Nanobody variants against a Hungatella DUF4367 domain

A glutamate on one strand of the target, a DUF4367 domain-containing protein from Hungatella, set this site apart: it placed a negative charge among hydrophobic neighbors, where two loops of the nanobody met.

The target sequence: MIANPFVDCQTMETAAEVAGFEFRTPEQVEGISEKKIQAVDQEMIQVIYSADENQILIRKAPGTRNISGDYNNYQKEETITVDERQVTLKGNDGVISLATWSANDYSYSIYVSAGMAQDSIVSLVQAIH

The starting nanobody: EVQLLESGGGEVQPGGSLRLSCAASGFTLSDYAMSWYRQAPGKQREWVSHITVLGSTYYAESVKGRFTISRDNAKNTLYLQMSSLRAEDTAVYYCARRDFGPNGWLLVWGQGTLVTVKP

That glutamate was the target's E43, and at the start it formed a salt bridge with R98 of the binder's CDR3. CDR2 lay along the target's D41 and Q42, and CDR1 against its R65. Numbering is sequential along each chain, with no antibody scheme, and every mutation was in the binder. None of these nanobodies was made or assayed, so structures and outcomes alike are predictions.

1. A33->G, in CDR1, was predicted to be favorable for binding relative to the start. Alanine only grazed the target's E43, as did glycine, but the binder's F100 gained a contact with the target's P5 and a backbone hydrogen bond to its R59. Removing the methyl group may have let the loops settle closer. This mutant became the working design.

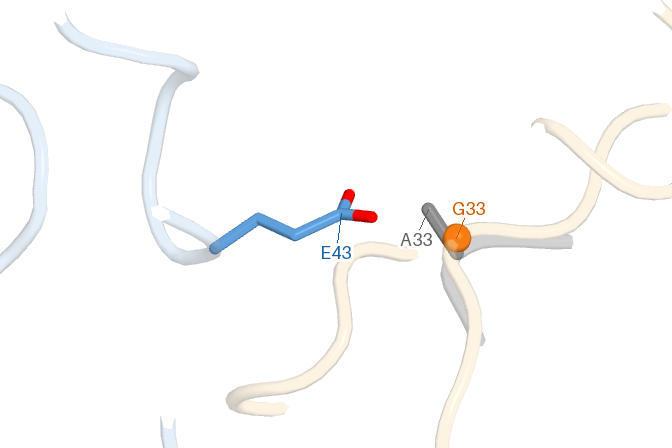
A33->G beside the target's E43, with the old side chain in gray, the new residue in orange and the target in blue. Here and below, any dashes link polar atoms that lie close in one sampled model; the text follows the consensus of the predictions, so the two can differ.

2. The thing to know about G33->K is that it greatly weakened the predicted interaction with the target. The mutant could not be placed reliably, so there were no new contacts to read. Lysine might seem a natural partner for the target's E43, but probably there was no room for it. Glycine stayed.

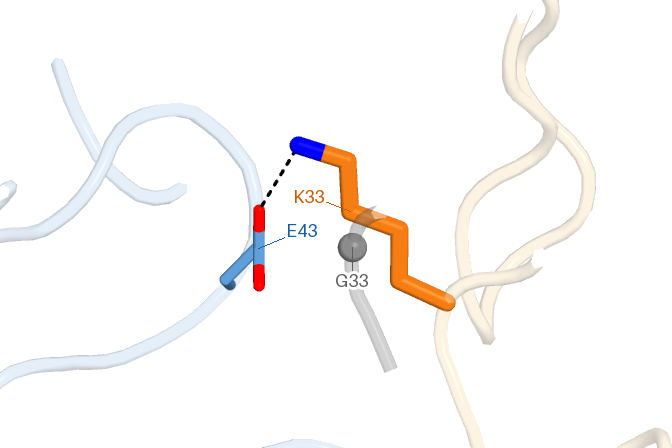
G33->K, shown with the target's E43.

3. The predicted affinity of the D31->E mutant, set against the working design, came out ahead. In CDR1, aspartate had rested against the target's R65 and hydrogen-bonded to it through the binder's backbone. Glutamate, one methylene longer, kept those contacts, reached the target's G63 and hydrogen-bonded to the backbone of its T64. That reach apparently outweighed contacts lost at the target's I2 and N4, and the mutation was carried forward.

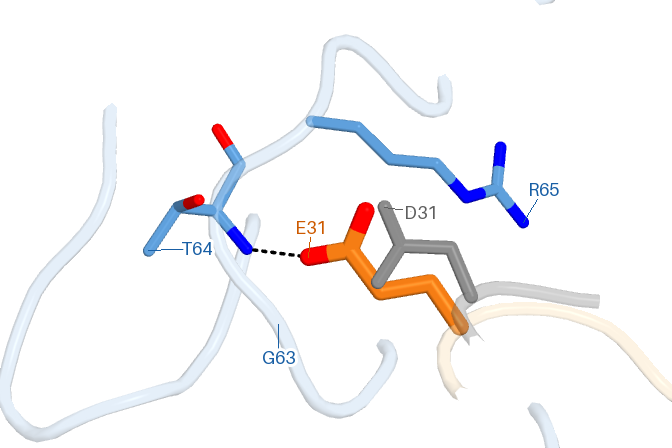
D31->E with the target's G63, T64 and R65.

4. What G33->S did to modelled binding, relative to the working design, was reduce it sharply. By now the glycine backbone was hydrogen-bonded to the target's E43, whereas serine yielded no trustworthy complex. Even a small side chain seemed to crowd this spot, and glycine was kept.

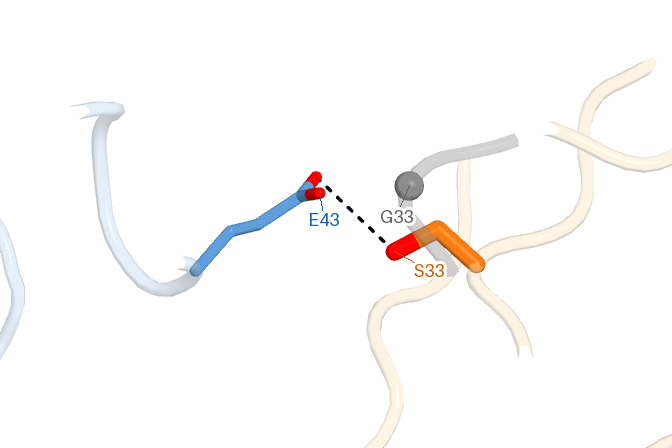
G33->S next to the target's E43.

5. The T52->I mutant was predicted to bind far less strongly than the working design. This CDR2 threonine had hydrogen-bonded to the target's Q42. Isoleucine touched Q42 and the neighboring E43, but had no hydroxyl to offer. The nanobody shifted, and its E31 lost contacts along the target's G63 to R65 loop. A bulkier, nonpolar group probably suited this polar patch poorly, and threonine remained.

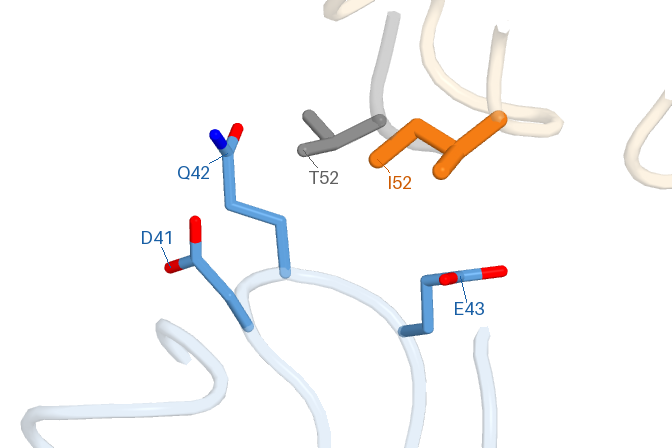
T52->I with the target's D41, Q42 and E43.

6. W105->V, in CDR3, was about neutral for predicted binding. Tryptophan had stretched across the target's A3, N4, P5 and F6, while valine met only its I2 and P5. Hydrogen bonds to the target's Q42 and E43 also lapsed, but gains elsewhere, including a salt bridge from the binder's D99 to the target's R65, may have compensated. The working design kept tryptophan.

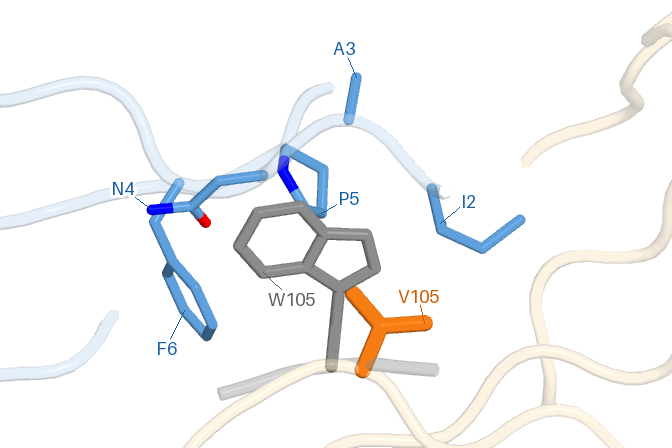
W105->V along the target's I2, A3, N4, P5 and F6.

7. The thing to know about R98->K is that it severely weakened the computed interaction. Arginine had leaned on the target's P5 and paired with its E43, whereas lysine merely brushed its I2, and the nanobody moved. Since the charge was unchanged, the salt bridge likely depended on arginine's length and broad guanidinium group. The mutation was dropped.

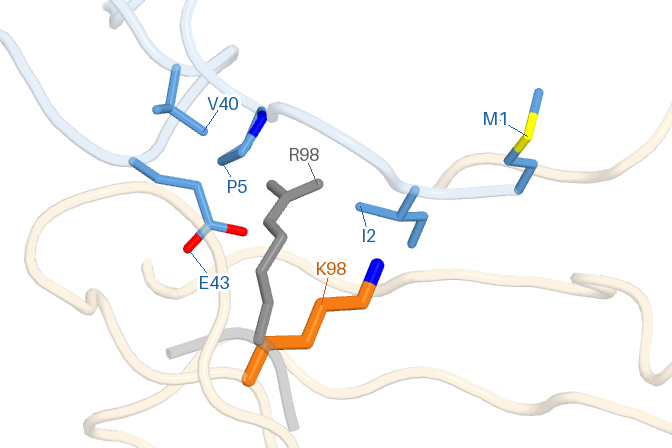
R98->K among the target's M1, I2, P5, V40 and E43.

8. Set against the working design, the expected affinity of the W105->F mutant came out behind. The smaller ring still covered the target's A3 to P5 and added its I2, but no longer met its F6. Valine had given up that same contact at no evident cost, so this loss alone did not explain the result. Tryptophan stayed.

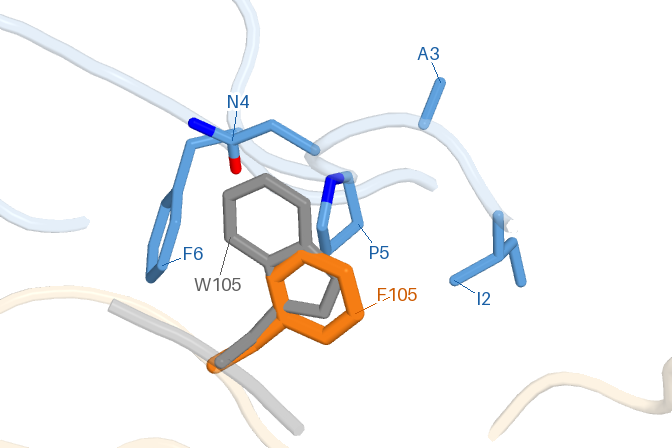
W105->F with target residues I2 through F6.

9. What S56->D did to predicted binding was cut it steeply. This CDR2 serine had hydrogen-bonded to the target's Q42 through both backbone and side chain. Aspartate kept the side-chain bond but lost the backbone one, and the binder's G33 and F100 lost contacts with the target's E43. Added bulk, or a negative charge near the target's D41 and E43, may have disturbed the fit. Serine was retained.

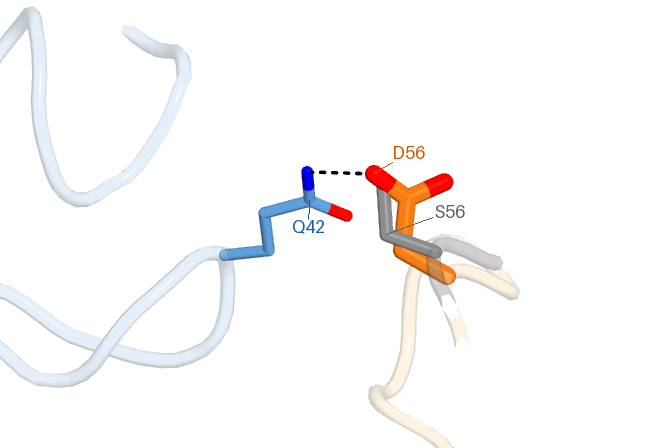
S56->D beside the target's Q42.

10. The E31->W mutant was computed to bind less strongly than the working design. Tryptophan lay across the target's G63, T64 and R65 and preserved the main-chain bond to R65, but glutamate's hydrogen bond to the T64 backbone was gone. Covering this loop seemed a poor substitute for bonding to it, and glutamate stayed.

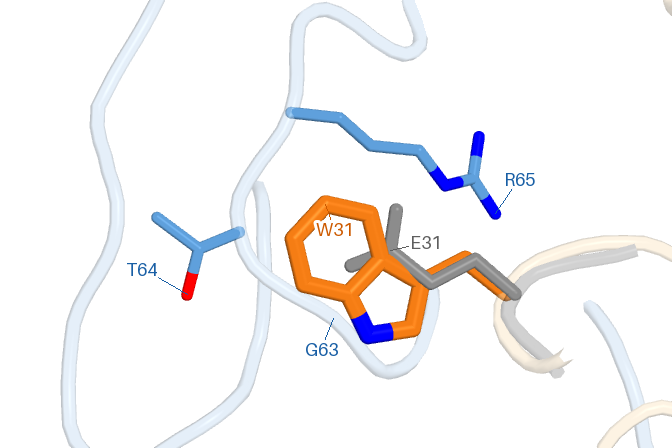
E31->W against the target's G63, T64 and R65.

11. F100->H, in CDR3, was predicted to be unfavorable for binding. Phenylalanine had nestled among the target's P5, F6, V40, E43 and M44. Histidine lost the target's P5, kept the rest, and added a hydrogen bond to E43 and a backbone bond to R59. Those bonds presumably did not repay the cost of burying a polar ring in a largely hydrophobic pocket. Phenylalanine was kept.

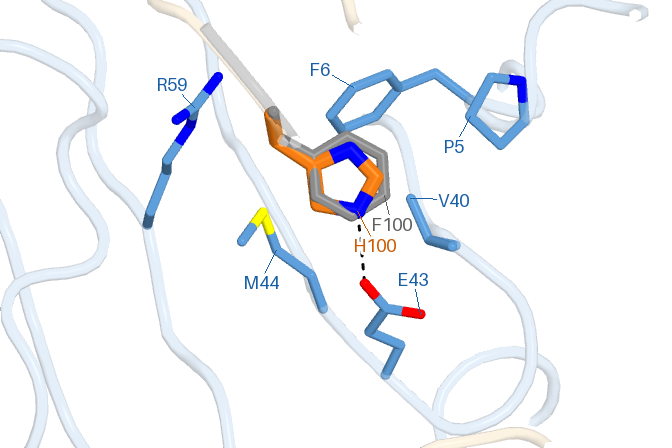
F100->H amid the target's P5, F6, V40, E43, M44 and R59.

12. The thing to know about G33->H is that it left the modelled interaction much weaker. Where glycine had offered its backbone to the target's E43, histidine gave no dependable arrangement, and it was set aside. Alanine, lysine, serine and histidine had now all ranked below glycine, which suggested a shortage of space.

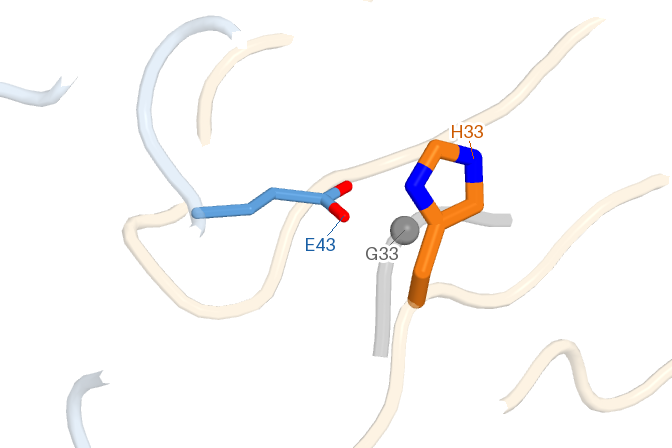
G33->H near the target's E43.

13. The computed affinity of the W105->Y mutant fell behind that of the working design. Like phenylalanine, tyrosine traded the target's F6 for its I2, and it also hydrogen-bonded to the target's backbone at I2 and A3. The contacts did not reveal why both rings fared worse when valine held level. Tryptophan again remained.

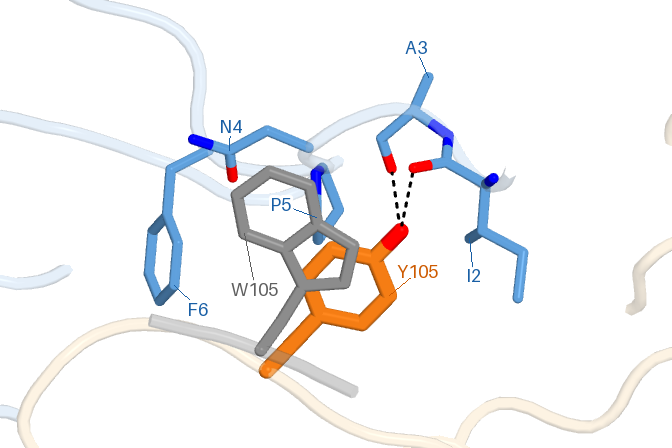
W105->Y alongside target residues I2 through F6.

14. What Y58->F did to expected binding was reduce it drastically. This CDR2 tyrosine had touched the target's M1 and hydrogen-bonded to its D41, and with phenylalanine the nanobody's placement became uncertain. Only a hydroxyl had been removed, which pointed to the bond with D41 as an anchor. Tyrosine stayed.

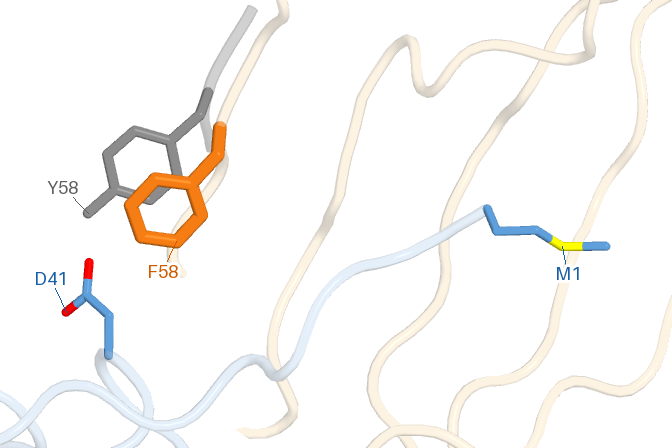
Y58->F with the target's M1 and D41.

15. The S56->Y mutant was predicted to bind much more weakly than the working design. Tyrosine rested on the target's Q42 without serine's hydrogen bonds, and the binder's T52 lost its bond to that glutamine too. Taken with aspartate, this suggested that the polar network needed a small residue here. Serine was kept.

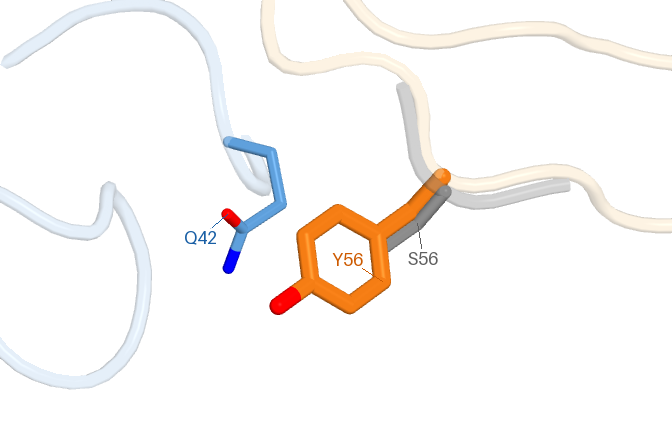
S56->Y next to the target's Q42.

16. P102->I, in CDR3, was favorable for predicted binding. Proline had touched the target's G69, whereas isoleucine reached its D70 and Y111. The branched hydrocarbon plausibly found a better surface on that tyrosine, and removing proline may also have relaxed the loop. Elsewhere, the binder's W105 and L107 gained contact with the target's I2, and the binder's E31 added a hydrogen bond to the target's T64. The mutation was carried forward.

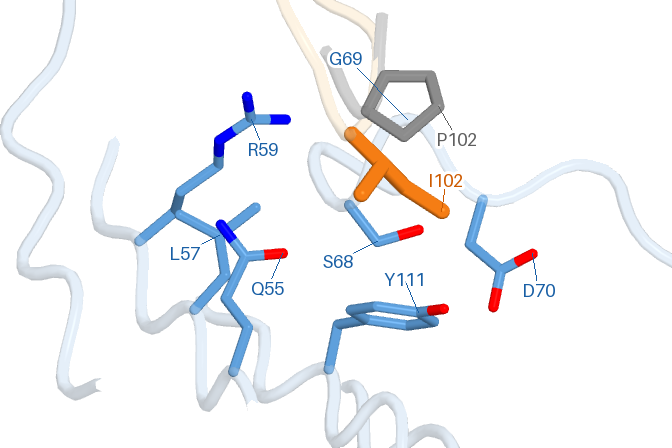
P102->I with the target's Q55, L57, R59, S68, G69, D70 and Y111.

The best design of the series carried D31->E + A33->G + P102->I. Its predicted binding ranked far above that of the start, and its interface was modelled with confidence.

Its sequence: EVQLLESGGGEVQPGGSLRLSCAASGFTLSEYGMSWYRQAPGKQREWVSHITVLGSTYYAESVKGRFTISRDNAKNTLYLQMSSLRAEDTAVYYCARRDFGINGWLLVWGQGTLVTVKP

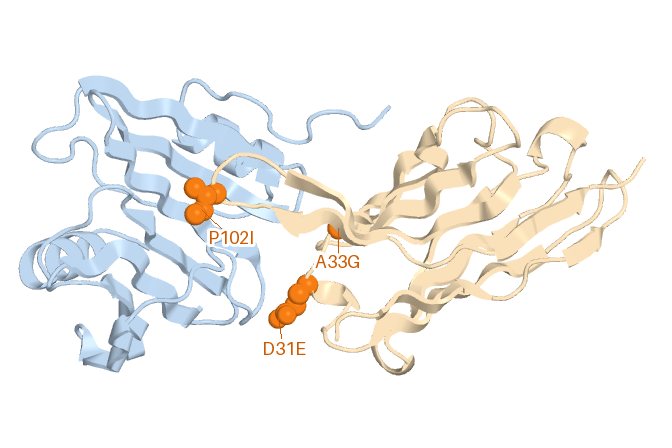
The whole final complex, with the target in pale blue, the binder in pale orange and the side chains that differ from the start as orange spheres.

So what did this target want from a binder? The predictions favored a close polar fit to its D41, Q42 and E43. That meant the hydroxyl of the binder's Y58 for the aspartate, its small hydroxyl-bearing T52 and S56 for the glutamine, and its R98 and the bare backbone of G33 for the glutamate. Around that center, they favored the binder's F100 in the hydrophobic pocket, its E31 reaching the target's T64, and its I102 against the target's Y111. At binder position 105, tryptophan and valine served about equally, and phenylalanine and tyrosine less well.

The predictions argued against any side chain at binder position 33, larger residues at 52 or 56, tryptophan at 31 and histidine at 100. They also warned against trusting conservative swaps, since lysine at 98 and phenylalanine at 58 each carried a large predicted cost.